# Shaping a minibinder for a polyketide cyclase family protein

The surface this binder covers combines helices rich in charged side chains, a largely hydrophobic patch of strands, and loops that offer both nonpolar side chains and backbone. It belongs to a polyketide cyclase/dehydrase/lipid transport protein from Actinomycetes, and the binder is a helical miniprotein of 73 residues. All structures and binding outcomes here are computed, and none is measured in an assay.

Target sequence: MTRDSRHISVTIERPAADVYTYAADPSNLPQWAAGLANSAVEFDDGEWVAESPMGRVRVSFARRNDFGVLDHTVTLPSGESVFNPLRVISYGDSCEVVFTVRRRPSMTEAEFDSDADAVSRDLASLKRRCEAH

Starting binder: SKVSALALYKAYRFIMFNLKEMGDEKVKEFYKKLSELPEGEKAEYLIKELKKLLKEGNISKKTYERLVKSLEQ

Folding the sequences together gives this model.
Amino acid sequence: MTRDSRHISVTIERPAADVYTYAADPSNLPQWAAGLANSAVEFDDGEWVAESPMGRVRVSFARRNDFGVLDHTVTLPSGESVFNPLRVISYGDSCEVVFTVRRRPSMTEAEFDSDADAVSRDLASLKRRCEAH
Amino acid sequence: SKVSALALYKAYRFIMFNLKEMGDEKVKEFYKKLSELPEGEKAEYLIKELKKLLKEGNISKKTYERLVKSLEQ
């Protein structure tokens, strides 16, 4: 089984610190992450717990830091979890946000493409939200 | 047959993204209806919503078929 990753990025025309602050705030997730849109959420000890029609979804972020690290683990109602590297990289007055999508051994190529597309759409939403201010 | 939680969530996320582009009321209606359904009926409802998006021209036939296949396990 081939170990594949895709690094999906977007350029956001805002300082890295501002984008990090927005994206690191768990209360903002419903604004740009489609899977959490309209979800009832609680922040509990460094972890999002989102009540959704699909059950409870948990998101645990890396601790707040000055290195642009927003790595996080998403835990589905089944107990399945996925670790997602996410980085905010400074580029002068702007930044690049890089999300790494990993192919699980059981994924088909089409499923991997679909996950990458979903991430690309979420990053585009993050860009729109950050740049609207 | 038993549908995986991941397949359900992926279809849900995809539909939510498309509905967000149409307006908050569509998101709220979908969210509420799905929340009211028994667990065993959710896959069928998600397929119905995907078919609606296809008929409206909001998703491709290829995407529709891939997602429905994963939900008909």

At the outset, binder helix 1 reaches from target Met54 and Leu76 to Ala34 and Arg121. Helix 2 covers the target's Asn38 and Pro53, while helix 4 meets its Ala110 and Ser114. Every round mutates the best binder so far, called the template.

## Round 1

Q: What does p.Tyr12Met/p.Lys20Phe/p.Tyr31Ile do to the starting design?

A: The variant ranks lower and is dropped. In the template, binder Tyr12 and Tyr31 both rest against target Pro53, while Lys20 only grazes the target. Removing both rings may leave that loop poorly covered, but the variant has no reliable pose to confirm this.

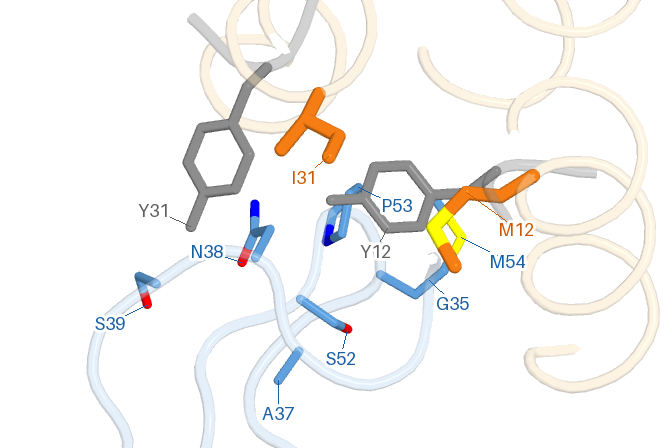
Binder p.Tyr31Ile and p.Tyr12Met near target Asn38, Pro53 and Met54, with old side chains gray, new ones orange and target residues blue. The close-ups each come from a single predicted structure, whose polar contacts are dashed; only those that persist from model to model count as bonds in the text.

## Round 2

Q: How does p.Arg13Phe/p.Tyr31Arg/p.Leu34Phe fare?

A: It comes out behind in the prediction, so the template stays. Binder Arg13, in helix 1, forms a salt bridge with target Asp115 that phenylalanine cannot make. The other mutations put charge and bulk beside target Pro53. Any of these could hurt, and the new contacts are uncertain.

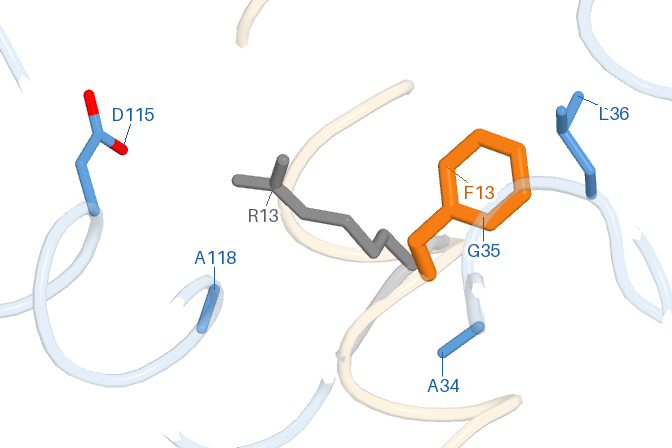
Binder p.Arg13Phe, overlaid on the template's pose, near target Ala34, Gly35 and Asp115.

## Round 3

Q: What is the effect of p.Arg13Lys/p.Asn18Gly/p.Val27Leu/p.Leu46Gln?

A: The predicted effect is negative, and nothing is kept. Lysine retains the charge of binder Arg13 but lacks its broad hydrogen-bonding group. The other original residues only brush the target, so glycine and glutamine might instead unsettle the binder's fold. With no dependable pose, both ideas remain guesses.

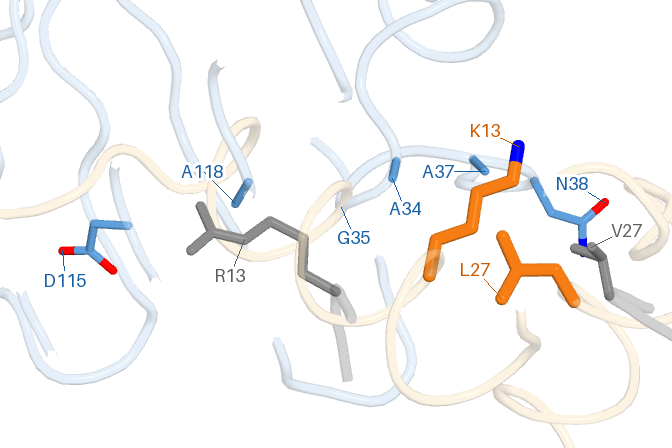
Binder p.Arg13Lys and p.Val27Leu, overlaid on the template's pose, near target Gly35, Asn38 and Asp115.

## Round 4

Q: Where does p.Lys10Leu/p.Tyr31Arg/p.Leu34Phe land?

A: It is a poorer predicted binder and is set aside. Leucine cannot preserve the salt bridge from binder Lys10 to target Asp115. The helix 2 mutations repeat those of round 2, which casts suspicion on them, but they are not isolated and the variant cannot be placed reliably.

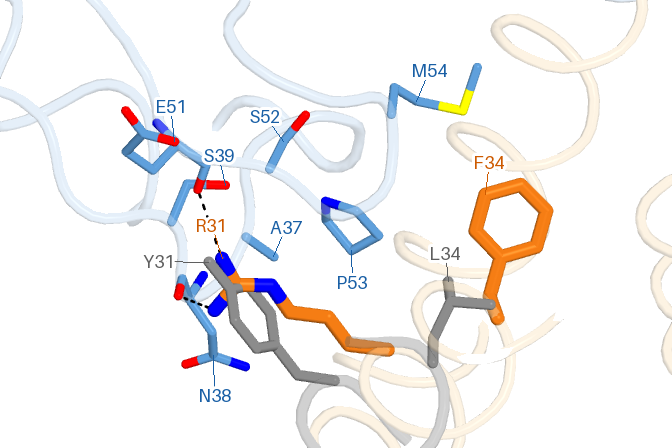
Binder p.Tyr31Arg and p.Leu34Phe beside target Asn38, Glu51, Pro53 and Met54.

## Round 5

Q: What happens with p.Tyr31Phe alone?

A: It ranks far higher and becomes the template. The ring still lies against target Asn38, Ser39 and Pro53, though the hydrogen bond to the backbone of target Glu51 disappears with the hydroxyl. Binder Arg13 and Phe17 also gain contact with target Ala118. Burying a hydroxyl means stripping away its water, and this hydrogen bond may not repay that cost.

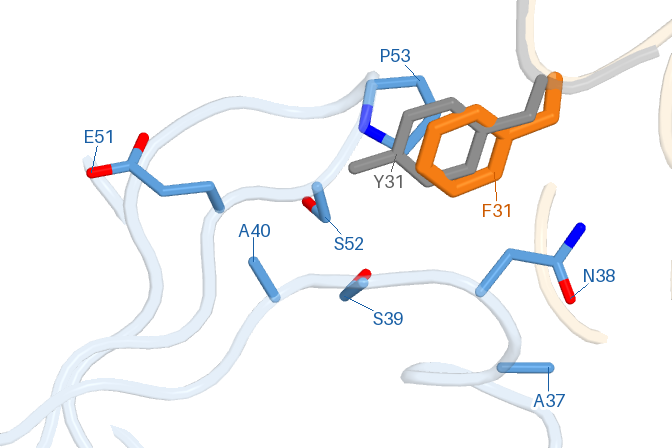
Binder p.Tyr31Phe among target Asn38, Ser39, Glu51 and Pro53.

## Round 6

Q: How does p.Phe17Gly/p.Thr63Glu/p.Arg66Thr compare?

A: It comes out ahead in the prediction, and all three mutations carry forward. Binder Gly17 gives up the ring's packing around target Ala34 and Arg121, while binder Glu21 gains a salt bridge with target Arg128. Less bulk may let helix 1 settle differently. In helix 4, Thr66 touches target Ala110 and Glu111 but loses arginine's hydrogen bond to target Ser114. Binder Glu63 sits near the like charge of target Asp117, so not every change need be helpful.

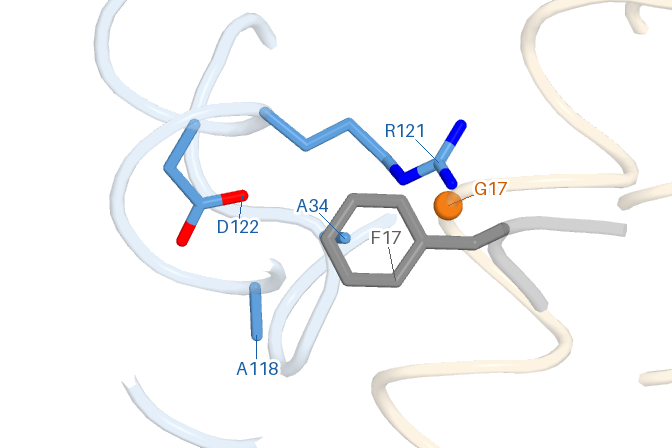
Binder p.Phe17Gly facing target Ala34, Ala118, Arg121 and Asp122.

## Round 7

Q: What follows from p.Lys10Asn/p.Leu37Thr/p.Asn58Gln?

A: The design ranks lower, leaving the template unchanged. Binder position 10 loses its salt bridge with target Asp115, and the asparagine only skims target Arg104 and Met107. Binder loop positions 37 and 58 make no lasting target contact before or after. The lost bridge is the visible cost, though an effect within the binder is also possible.

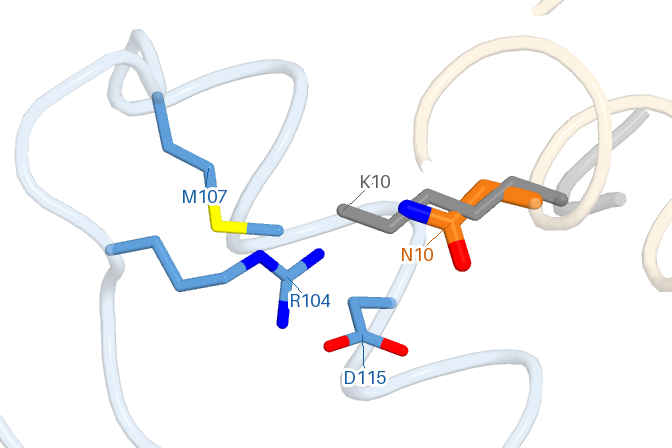
Binder p.Lys10Asn near target Arg104, Met107 and Asp115.

## Round 8

Q: How does the prediction respond to p.Tyr9Val/p.Asn18Glu/p.Glu21Asn?

A: The variant falls far behind and is discarded. Binder Tyr9 spans target Gly35 and Leu76, whereas the short valine meets target Met54 instead. Binder Glu18 gains a salt bridge with target Arg121, but Asn21 loses the one with target Arg128, and binder Arg13 switches from target Asp115 to Asp122. The new pairings apparently fail to offset the losses.

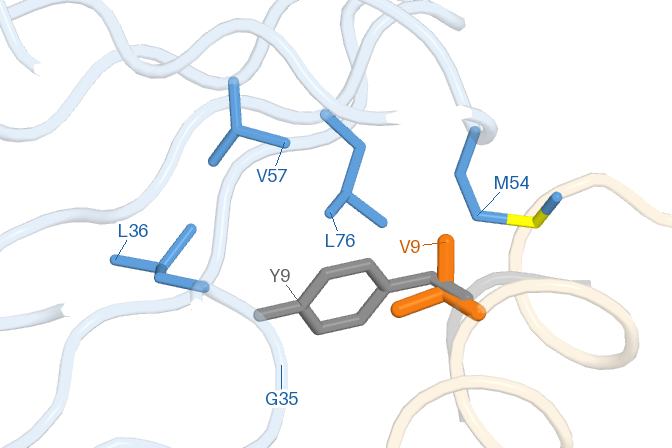
Binder p.Tyr9Val beside target Gly35, Met54 and Leu76.

## Round 9

Q: What comes of p.Lys10Asn/p.Asp24Glu/p.Val27Ala/p.Asn58Gln?

A: This is a better predicted binder and the new template. Binder Asn10 now nestles against target Ser114 and Asp115, while binder Ser4 hydrogen-bonds to target Glu111 and Leu6 reaches target Met107. Binder Ala27 loses valine's contact with target Asn38, and positions 24 and 58 stay off the interface.

Round 7 shares the mutations at 10 and 58, so the lysine salt bridge appears dispensable. The different outcome points to binder position 24, 27 or 37, whose own contacts do not explain it.

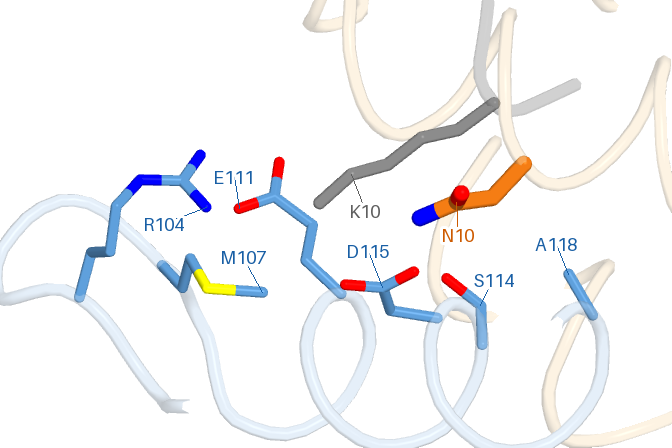
Binder p.Lys10Asn with target Met107, Glu111, Ser114 and Asp115.

## Round 10

Q: How does p.Ala7Val/p.Asn18Ala/p.Leu67Asn rank?

A: It ranks higher, and the template takes all three mutations. In helix 1, Val7 and Ala18 turn glancing contacts into packing against target Glu111 and Arg121, respectively. Charged side chains have nonpolar stems, which may suit these small neighbours. In helix 4, Asn67 replaces leucine's packing with a hydrogen bond to target Ser114, plausibly a better match for that polar surface. Binder Leu6 also gains target Glu80, Val82 and Arg104. No single mutation can claim the credit.

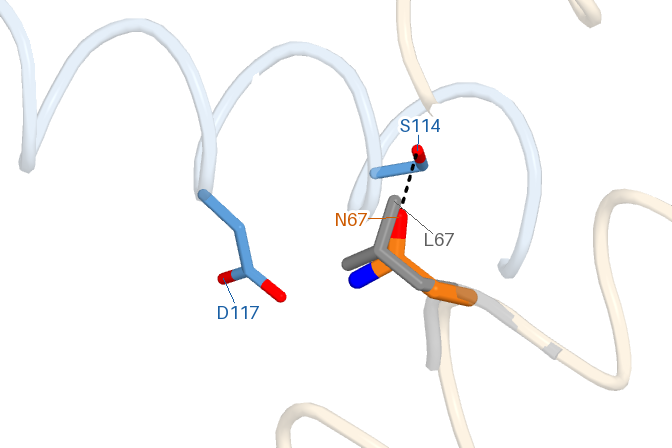
Binder p.Leu67Asn next to target Ser114 and Asp117.

## Round 11

Q: What does p.Ala5Leu/p.Glu63Phe/p.Asn67Gln change?

A: The predicted effect is strongly negative, so the template stands. Binder Leu5 adds contacts around target Met54 and Leu76. However, Phe63 removes the salt bridge that binder Glu63 by now makes with target Arg121, and the longer Gln67 loses the hydrogen bond to target Ser114. The polar contacts of helix 4 may matter more than the added packing.

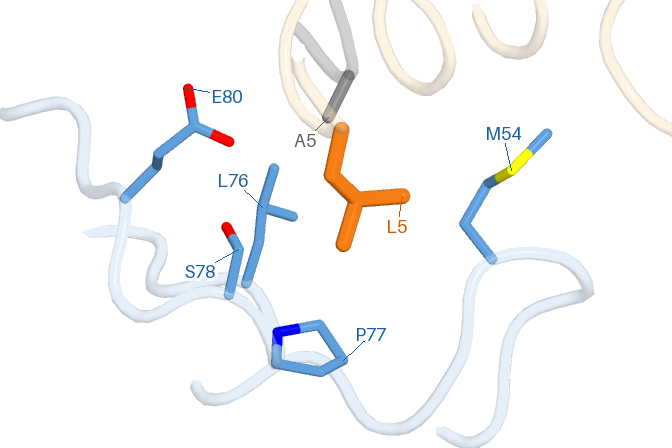
Binder p.Ala5Leu near target Met54, Leu76, Pro77, Ser78 and Glu80.

## Round 12

Q: Where does p.Glu24Tyr/p.Leu34Phe/p.Ile59Lys/p.Ser70Glu place?

A: It ranks far lower and is not kept. Binder Ser70 lies against target Ala110 and Glu111, where a glutamate could be repelled. Phenylalanine at binder position 34 might crowd target Pro53 and Met54, while positions 24 and 59 start at the fringe. The variant's pose is too uncertain to check these ideas.

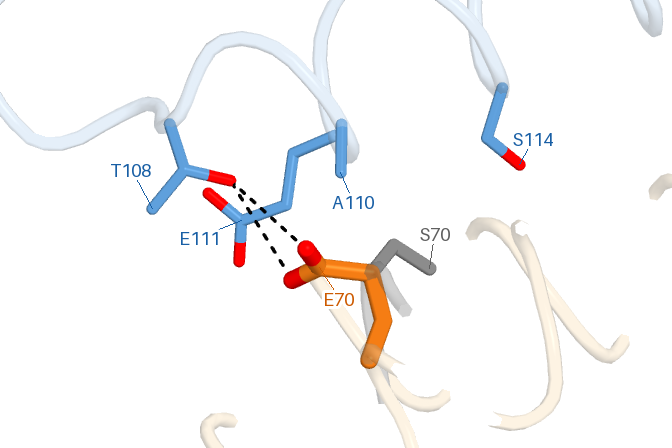
Binder p.Ser70Glu beside target Ala110, Glu111 and Ser114.

## Round 13

Q: What is the outcome of p.Ala5Lys/p.Arg13Trp/p.Gly17Gln/p.Lys20His?

A: The result is a far poorer predicted binder, and the template holds. Binder Arg13 now bridges target Asp115 and Asp122, a role that uncharged tryptophan cannot fill. Glutamine also returns bulk to binder position 17. Both are plausible costs, but no trustworthy pose emerges, and the mutations at 5 and 20 may contribute.

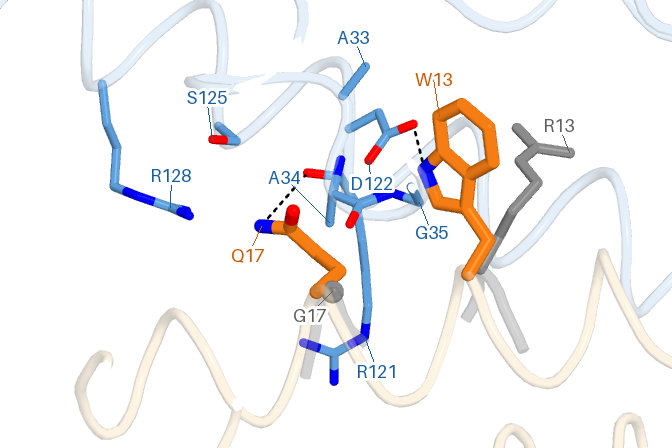
Binder p.Arg13Trp and p.Gly17Gln near target Ala34, Gly35, Arg121 and Asp122.

## Round 14

Q: What does p.Asn10Pro do by itself?

A: It comes out far behind in the prediction and is rejected. Proline still touches target Asp115 and adds Ser114, but binder Leu6 loses target Val82 and Met107, and binder Lys42 loses target Met54. Proline lacks the backbone hydrogen that a helix needs, so it probably distorts helix 1.

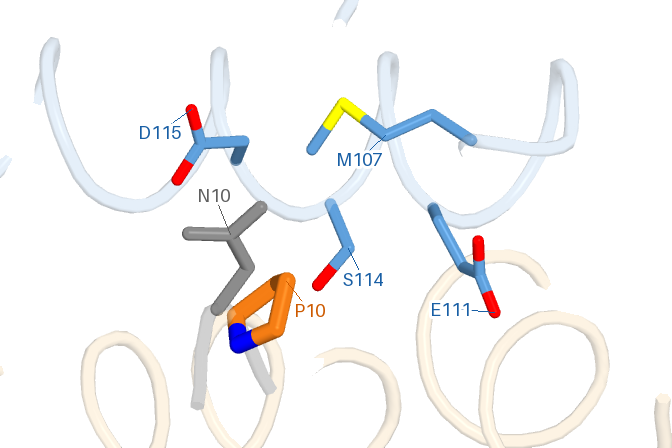
Binder p.Asn10Pro opposite target Met107, Ser114 and Asp115.

## Round 15

Q: How does p.Phe14Arg/p.Glu21Leu/p.Lys28Arg/p.Lys69Arg perform?

A: It has a large negative predicted effect, and the template remains. Binder Phe14 lies across target Asp117, Ala118 and Arg121. Its replacement hydrogen-bonds to target Ser114 but brings positive charge close to that same Arg121. Binder Leu21 forfeits the salt bridges with target Arg121 and Arg128, so the charge match likely suffers at both positions. Binder Arg69 also loses contact with target Ala110, while Arg28 stays peripheral.

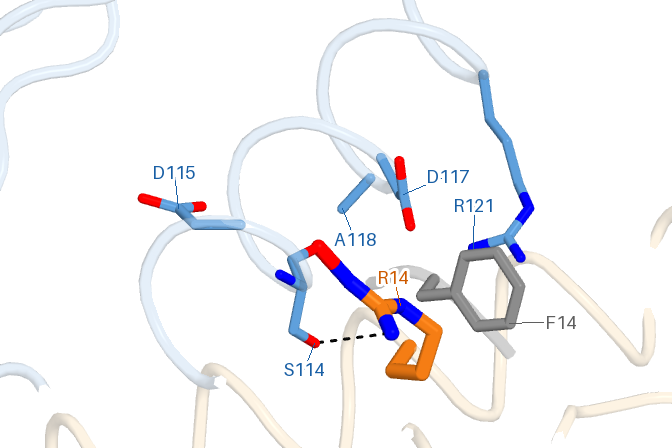
Binder p.Phe14Arg against target Ser114, Asp117, Ala118 and Arg121.

## Round 16

Q: What results from p.Tyr9Phe/p.Asn10Gln/p.Lys20Met?

A: The variant ranks far lower and is dropped. Binder Phe9 keeps contact with target Val57 and Leu76 but loses tyrosine's hydrogen bond to the backbone of target Gly35. Binder Gln10 gains a hydrogen bond to target Asp115, and position 20 shifts from target Ala37 to Ala34. Unlike the hydroxyl removed in round 5, this one may earn its place, although the accompanying mutations prevent a firm conclusion.

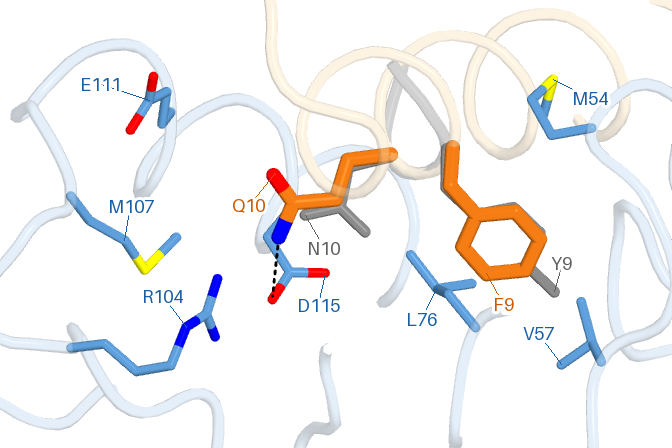
Binder p.Tyr9Phe and p.Asn10Gln near target Met54, Val57, Leu76 and Asp115.

## What this target wants from a binder

The best design is the template from round 10, which also carries the mutations of rounds 5, 6 and 9. It is a far better predicted binder than the start, with a confidently modelled interface.

Final binder: SKVSALVLYNAYRFIMGALKEMGEEKAKEFFKKLSELPEGEKAEYLIKELKKLLKEGQISKKEYETNVKSLEQ

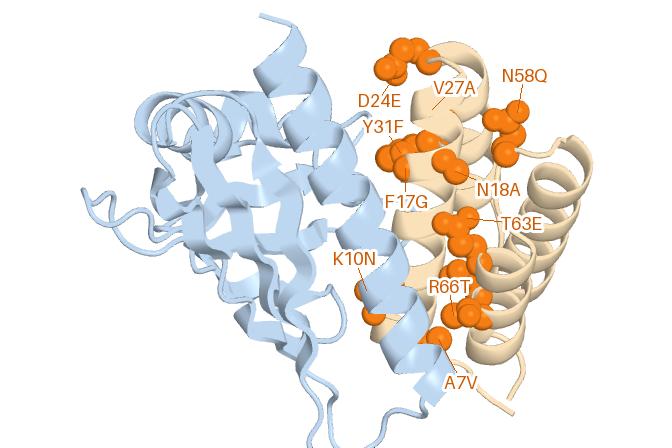
The whole final complex, with the target pale blue, the binder pale orange and side chains that differ from the start as orange spheres.

The predictions favor nonpolar and aromatic side chains over the target's strands and loops. Binder Leu6 and Tyr9 cover target Leu76, with the tyrosine also bonding to the backbone of target Gly35. Binder Tyr12, Phe31 and Leu34 surround target Pro53. Phenylalanine over tyrosine at position 31 is the only gain traced to a single mutation.

Along the target's helical face, they favor complementary charges: binder Arg13 for target Asp115 and Asp122, binder Glu21 for target Arg121 and Arg128, and binder Glu63 for target Arg121. Around these, the best binder has an aromatic ring at 14, small residues at 7, 17 and 18, and short, neutral polar ones at 10, 66, 67 and 70.

The clearest thing to avoid is proline at binder position 10. The predictions also disfavor designs that replace binder Tyr9, Arg13 or Glu21, enlarge Leu34 to phenylalanine, or put positive charge at 14 or negative charge at 70, though that evidence comes only from mutations made in groups.